# Reading the interface between a minibinder and a DUF3303 protein

The surface this binder covers takes in a target helix, the edge of the neighbouring strands and a stretch near the C-terminus, mixing hydrophobic side chains with polar groups. The target is a DUF3303 family protein from a Saprospiraceae bacterium, and the sequence shown may be one domain of it. The binder has 63 residues and meets it with two helices.

Target: MTFLVIEKFNKDKIKLLYQRLEKEGRLMPEGIEYISSWIDIDITTCYQIVKGANIGQIQEWLTRWAGFAEFEIIPVIDSATASKIVLSEESQELKFC

Starting binder: SVKRMIENAQLSRYAQRIGKDLSPELKVRLYNYLDGLMANPKLSAKEIAAMVKAKVAELKKMQ

The two are predicted to dock like this:
């Protein structure tokens, strides 16, 4: 399953976060795969794409970064998959968010 | 099913919203609890939301 992890940095710990990242890596447990990450130009928020089994597994990883940021975990699909879902006959709900 | 996927994503966001002030360790417990509920095809989204709400209230008493 693919997740978007939104990481709103604790502004007092941004340098410490990047120092730890450089020294220790992302500290991902087995079963989590890094895909990509993007930071806004003001360096306040990271948008990270990862693969994992479920939200609990992702949260286990994020406990290793507690205090460095606040986190939101969003299950996501790619645009091609979203198109197939929206256009399929199985899609009987017209209230896709 | 598509409906079930959408409901599970909404339940995940709901659990994160009401559990936002839980400690990191208690968030692991809450999200593992939710993952177990979402894997049970006999539970509706409404039933899961109610159970998650009750679990958050329980976990808040621990911190």
């Amino acid at each position: 399953m693919t997740f978007l992890v939104i990481e709103k940095f604790n502004k007092d710990k941004i340098k410490l976060l990047y120092q730890r990242l450089e020294k220790e890596g992302r500290l991902m447990p087995e079963g989590i795969e890094y895909i990509s990450s993007w930071i806004d130009i003001d360096i306040t928020t990271c948008y990270q794409i990862v693969k994992g089994a479920n939200i609990g597994q992702i949260q286990e990883w994020l406990t290793r970064w507690a205090g460095f940021a606040e986190f939101e975990i969003i299950p996501v699909i790619d645009s091609a998959t979203a198109s197939k879902i929206v256009l399929s006959e199985e899609s009987q709900e017209l209230k896709f968010c | 099913s598509v409906k079930r996927m959408i409901e599970n994503a909404q339940l995940s966001r709901y659990a994160q919203r009401i559990g936002k002030d839980l400690s990191p360790e208690l968030k692991v417990r809450l999200y593992n609890y939710l993952d177990g509920l979402m894997a049970n095809p006999k539970l509706s989204a409404k039933e899961i939301a109610a159970m998650v709400k009750a679990k958050v209230a329980e976990l808040k008493k621990m911190q």

All structures here are modelled, and every outcome comes from comparing predicted interfaces rather than from an experiment. Each variant is built on the best design so far, the current lead, and judged against it.

## The two contact helices

What happens when V2K in the binder's first helix is combined with P24Y and K27R in its second?

Result: A large predicted loss. Binder Lys2 keeps valine's contact with target Ile85 and adds a salt bridge to Glu89. Tyr24 retains proline's contacts with target Thr63 and Ala66, reaches Phe71 and hydrogen bonds to the Ala69 backbone. Arg27 stays against target Gln59 and pairs with Glu70. These added contacts do not explain the loss, and no single replacement can be blamed.

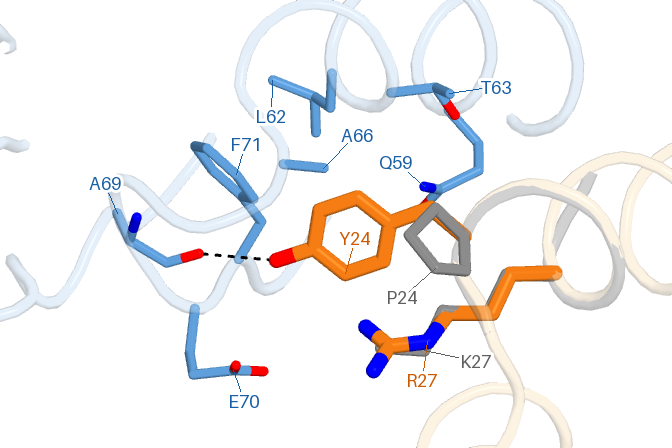
P24Y and K27R near target Gln59, Thr63, Ala66 and Glu70, with old side chains in gray, new ones in orange and target residues in blue. Only one of the repeated predictions is pictured each time, with dashes for its possible hydrogen bonds; the text counts only contacts that most of the models share.

How does Q16T, a shorter polar side chain in the first helix, fare?

Result: It is predicted to be severely damaging. Binder Gln16 lies against target Ile55 and Ile73 and hydrogen bonds to the Ile73 backbone. Threonine keeps only the packing on Ile73, probably because it is too short to make that bond. The binder shifts, gaining contacts with target Leu94 while its Pro24 leaves Thr63 and Ala66. The starting design remains the current lead.

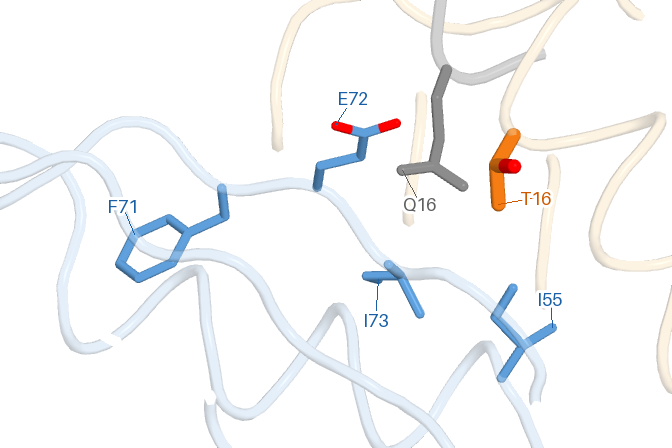
Q16T beside target Ile55, Glu72 and Ile73.

## The middle of the second helix

What do V28N, Y31L and N32H do together?

Result: The trio is predicted to be advantageous, and all three carry forward. Binder Leu31 takes over tyrosine's place against target Ile55 and Gln59. His32 settles on target Gly56, which asparagine only grazed; lacking a side chain, glycine leaves room for a ring. Asn28, however, loosens valine's contact with target Gln59 and Glu60, and binder Gln16 and Pro24 lose touch with Ile55 and Thr63, respectively. This variant alone cannot assign the credit.

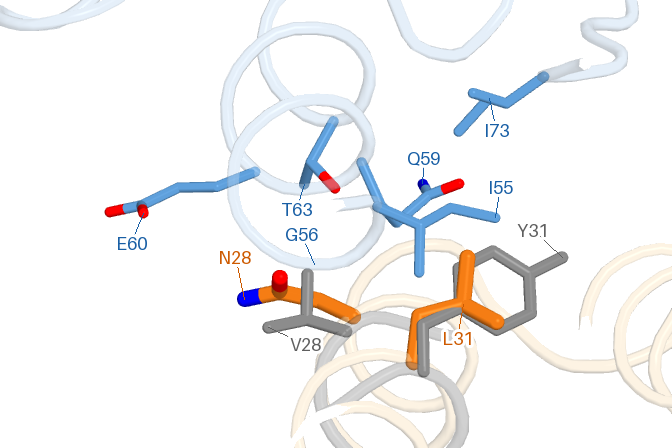
Y31L and V28N near target Ile55, Gly56, Gln59 and Glu60.

## Around the target's tail and helix

Does Q10M, in the binder's first helix, change the picture?

Result: The replacement brings a predicted loss. Methionine packs against Cys97, the target's last residue, which glutamine only brushed, and binder Ile6 gains contact with target Phe96. The extra packing offers no explanation for the decline.

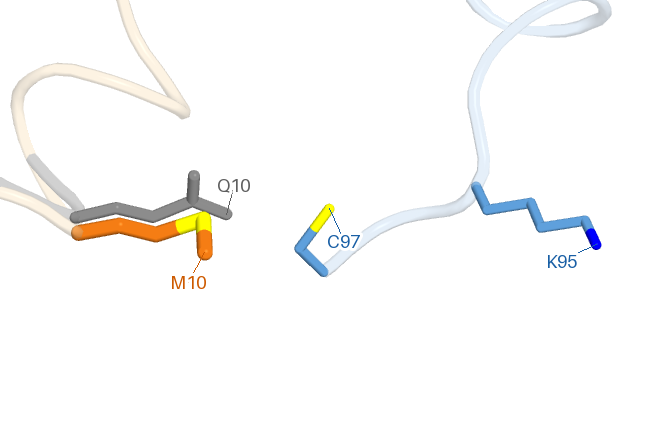
Q10M next to target Lys95 and Cys97.

What about K3V in the first helix, with P24Q and D35H in the second?

Result: This set is predicted to be heavily damaging, and the binder can no longer be placed reliably. In the current lead, Lys3 rests on target Leu94 and Pro24 on Ala66, while Asp35 touches Asn54 and hydrogen bonds to the Gly56 backbone. Aspartate is well suited to accepting a bond from a backbone amide, but any of the three changes could be responsible.

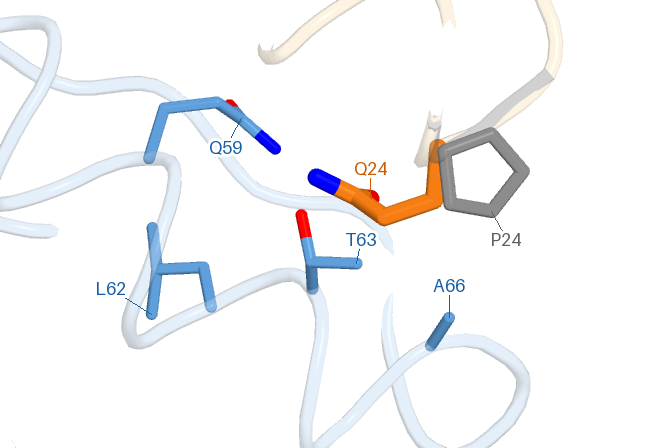
P24Q laid onto the earlier design's pose, near target Gln59, Thr63 and Ala66.

How does Q10M behave alongside S12N, also in the first helix, and L34F in the second?

Result: The predicted loss is large, with no dependable binding pose. The original residues make only glancing contacts: Gln10 with target Cys97, Ser12 with Ile55 and Pro75, and Leu34 with Ile55. Larger side chains might crowd Ile55, though Q10M is already unfavorable alone and the effects cannot be separated.

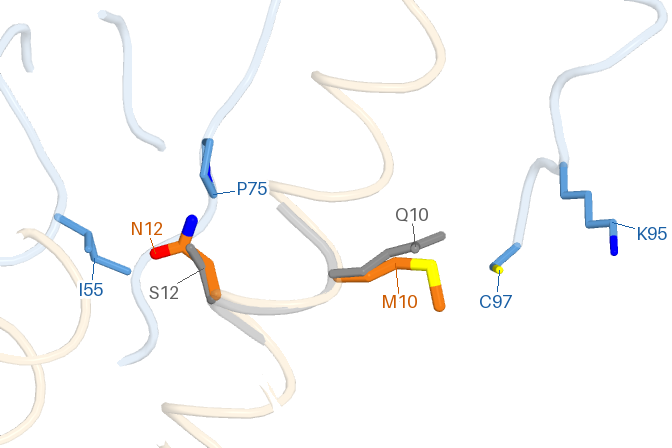
Q10M and S12N laid onto the earlier design's pose, near target Ile55, Pro75 and Cys97.

## Binder position 28

What does N28V, a return to the starting residue, do to the second helix?

Result: It gives a predicted gain and joins the current lead. Asparagine only skims target Gly56, Gln59, Glu60 and Thr63, whereas valine packs against Gln59 and Glu60. Binder Pro24 regains target Thr63, and His32 now touches and hydrogen bonds to Glu60. Valine probably suits the carbon-rich stems of these polar side chains and helps seat the helix. The earlier triple replacement thus seems to have advanced despite Asn28.

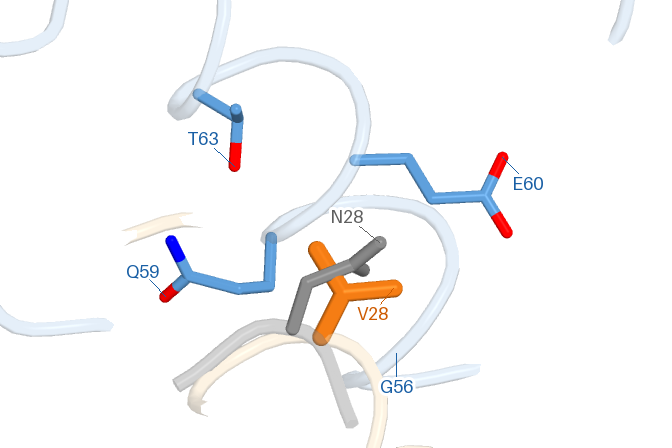
N28V facing target Gly56, Gln59, Glu60 and Thr63.

## Along the first helix

Can the hydrophobic replacement Q16L stand in for glutamine?

Result: It is predicted to be strongly damaging. Leucine packs on both Ile55 and Ile73 of the target, but its side chain cannot hydrogen bond to the Ile73 backbone. The pose moves again: binder Ile6 meets target Ile77 and Ile85, and Pro24 comes away from Thr63 and Ala66. Since threonine and leucine both lose the bond and shift the pose, that bond likely holds the binder in register.

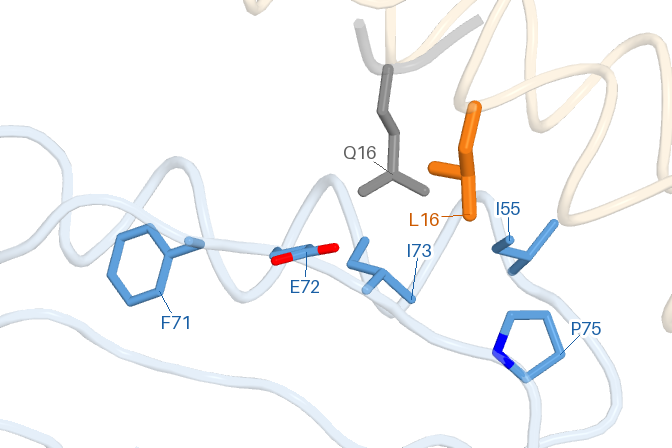
Q16L beside target Ile55, Ile73 and Pro75.

What is the effect of a ring at binder position 10, through Q10H?

Result: Histidine is predicted to be tolerated, with no clear change. Neither side chain holds a steady contact with the target in this background, which probably explains the indifference. A salt bridge appears between binder Arg13 and target Glu72 without lifting the outcome, and Gln10 stays.

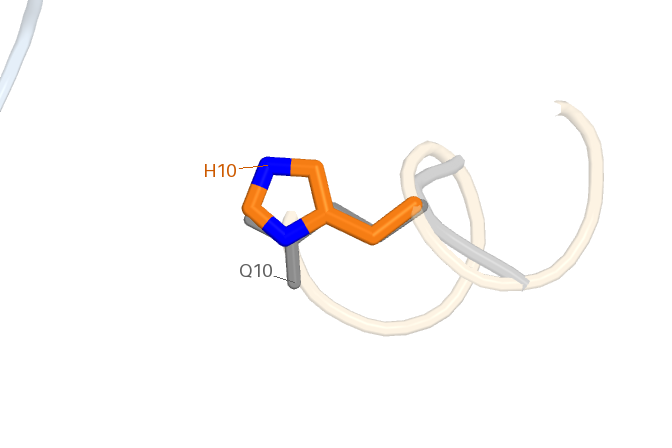
Q10H, with no target residue close enough to be drawn.

And S12M, which lengthens a side chain two positions along?

Result: This one is predicted to be advantageous and becomes the current lead. Serine hardly reaches target Ile55 and Pro75, while methionine packs against both. Its long, flexible, nonpolar chain plausibly fills the space over this hydrophobic patch.

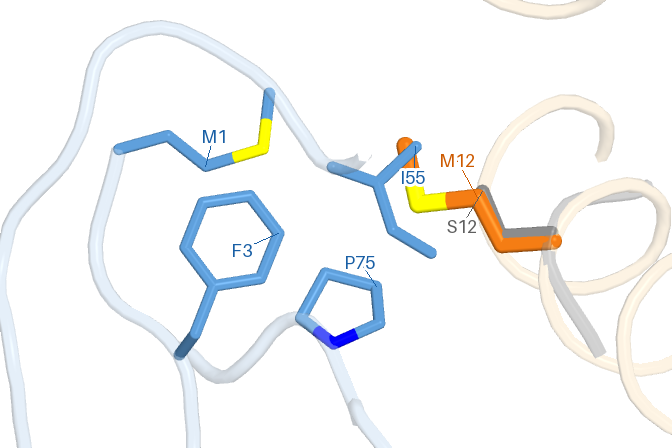
S12M among target Met1, Phe3, Ile55 and Pro75.

## Across the interface, from Ile55 to Ala66

What follows from M12L and Q16V in the first helix, plus L31V in the second?

Result: A large predicted loss, and the model finds no convincing placement for the binder. The replacements disturb Met12 on target Ile55 and Pro75, Gln16 on Ile73, and Leu31 on Ile55 and Gln59. All three shorten a side chain, and valine cannot make glutamine's hydrogen bond. That fits the other position 16 variants without isolating the cause.

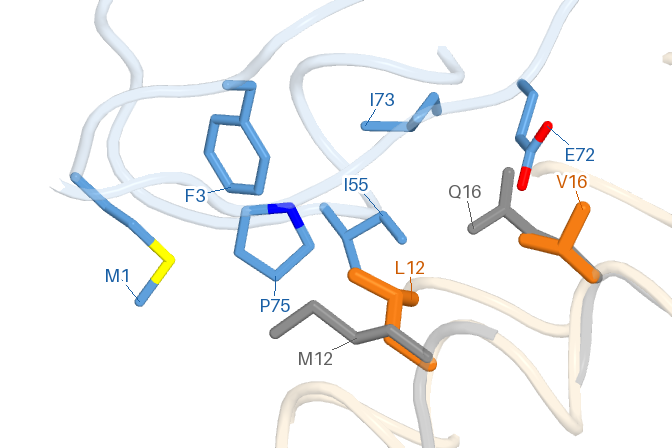
M12L and Q16V laid onto the earlier design's pose, near target Ile55, Ile73 and Pro75.

How does P24R play out near the start of the second helix?

Result: Arginine is predicted to be damaging. It touches target Thr63 and Ala66 just as proline does, so the contacts give no reason. Proline is compact and often favorable in a helix's first turn, which may matter here. Tyrosine and glutamine at this position also belong to losing variants, though both come with other replacements.

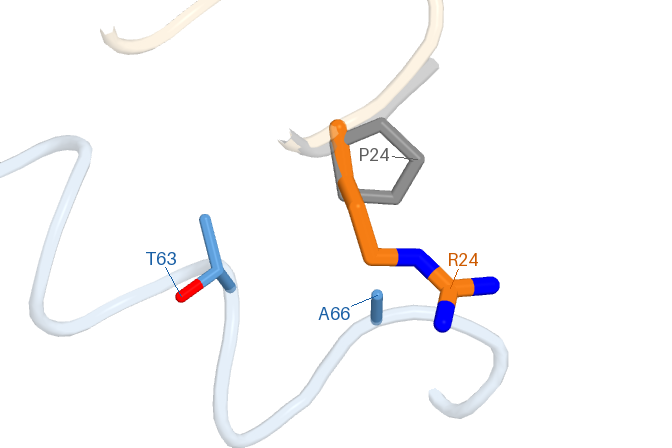
P24R next to target Thr63 and Ala66.

Does the shape of the hydrophobic side chain matter, as in M12I?

Result: Isoleucine brings a predicted loss. It still meets target Ile55 and Pro75, and binder Asp35 even adds a hydrogen bond to the Ile55 backbone. The contacts leave the drop unexplained, although a shorter, branched side chain may fit the patch less snugly. Met12 is kept.

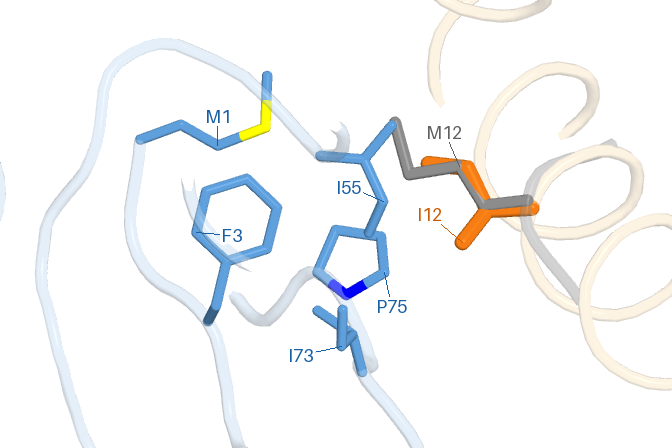
M12I among target Phe3, Ile55, Ile73 and Pro75.

## Facing the target's Gln59

What happens when L31Y restores the second helix's original tyrosine?

Result: It is predicted to be tolerated, about level with the current lead, which keeps leucine. Both side chains cover target Ile55 and Gln59. Binder Gln16 regains Ile55, while Val2 loses target Glu90. With position 31 neutral here and Asn28 unfavorable, His32 is the likeliest source of the earlier trio's gain, although it is never tested alone.

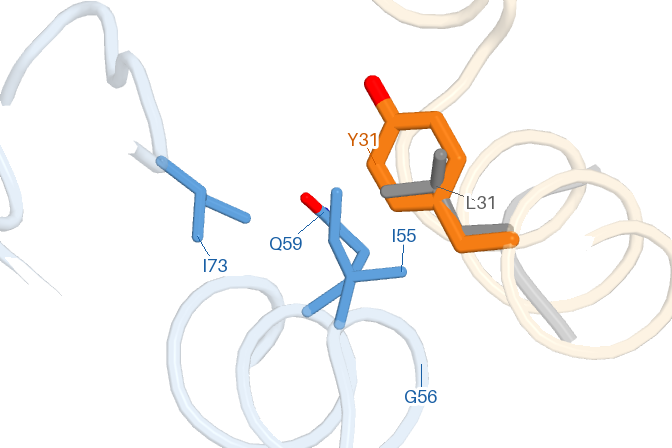
L31Y against target Ile55, Gly56 and Gln59.

How does K27R fare by itself, a turn earlier in the helix?

Result: The swap is predicted to be neutral, and lysine stays. Both long, positively charged side chains lie against target Gln59, and this time arginine forms no salt bridge with Glu70. This suggests that its large loss in combination owed more to V2K or P24Y, though the background differs.

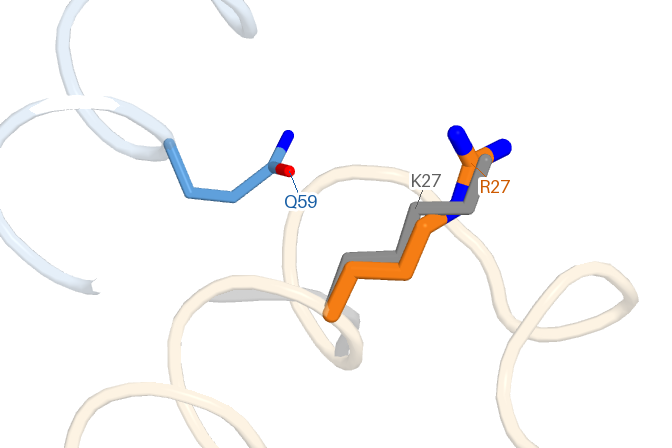
K27R alongside target Gln59.

What does a positive charge do at binder position 31, with L31R?

Result: The replacement is predicted to be severely damaging, leaving no trustworthy pose. Leucine's packing on target Ile55 and Gln59 suggests a sheltered site, where a charged group would be costly to bury.

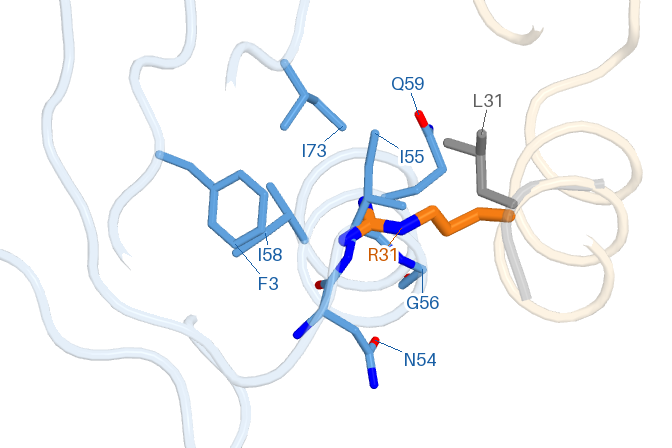
L31R laid onto the earlier design's pose, near target Phe3, Ile55, Gln59 and Ile73.

And an uncharged polar residue there, with L31Q?

Result: Glutamine also gives a large predicted loss. It still touches target Ile55 and Gln59, while binder Arg13 gains its salt bridge with Glu72 and Lys3 leaves Leu94. Because leucine and tyrosine both suit the site and glutamine and arginine do not, it probably needs a broad nonpolar surface.

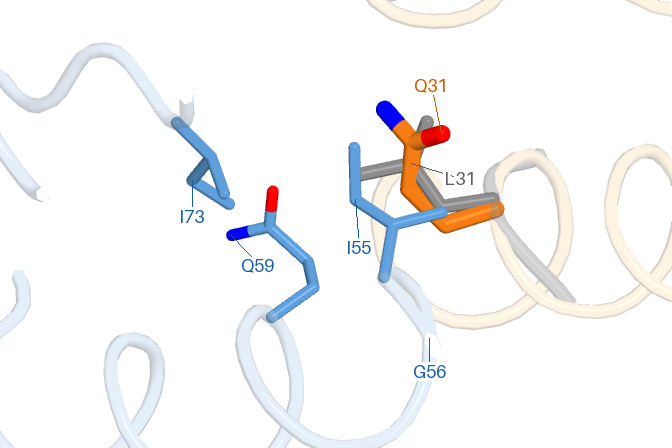
L31Q facing target Ile55, Gly56, Gln59 and Ile73.

## What this surface wants

The best design overall carries S12M, Y31L and N32H. It shows a large predicted gain over the start, and its interface is modelled with confidence.

Final binder: SVKRMIENAQLMRYAQRIGKDLSPELKVRLLHYLDGLMANPKLSAKEIAAMVKAKVAELKKMQ

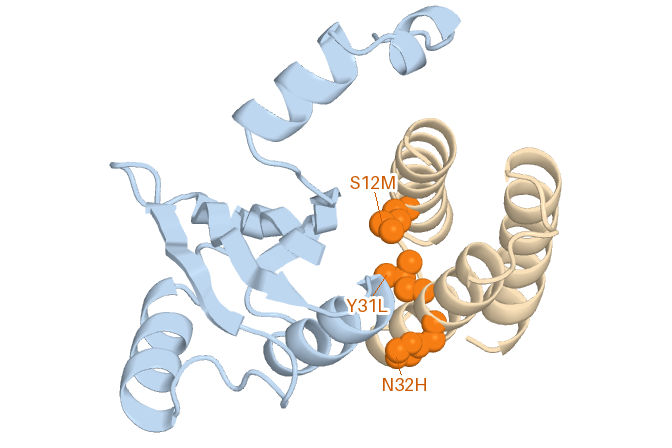
The final complex, with the target in pale blue, the binder in pale orange and side chains that differ from the start as orange spheres.

The predictions favor nonpolar cover around target Ile55: methionine at binder position 12, also reaching Pro75, and leucine or tyrosine at 31. Beside them, they favor Gln16 for its hydrogen bond to the target's Ile73 backbone.

Along the target helix, the preferred binder residues are Pro24 on Thr63 and Ala66, lysine or arginine at 27 on Gln59, Val28 on Gln59 and Glu60, and His32 over Gly56, bonding to Glu60. Binder Asp35 bonds to the Gly56 backbone, and Val2 and Lys3 cover the target's Leu94 region, but none of these three is tested alone.

The predictions disfavor threonine or leucine at binder position 16, glutamine or arginine at 31, asparagine at 28, arginine at 24, isoleucine in place of Met12, and methionine at 10. Extra contacts alone are a poor guide, since several variants add packing or salt bridges and are still predicted to lose.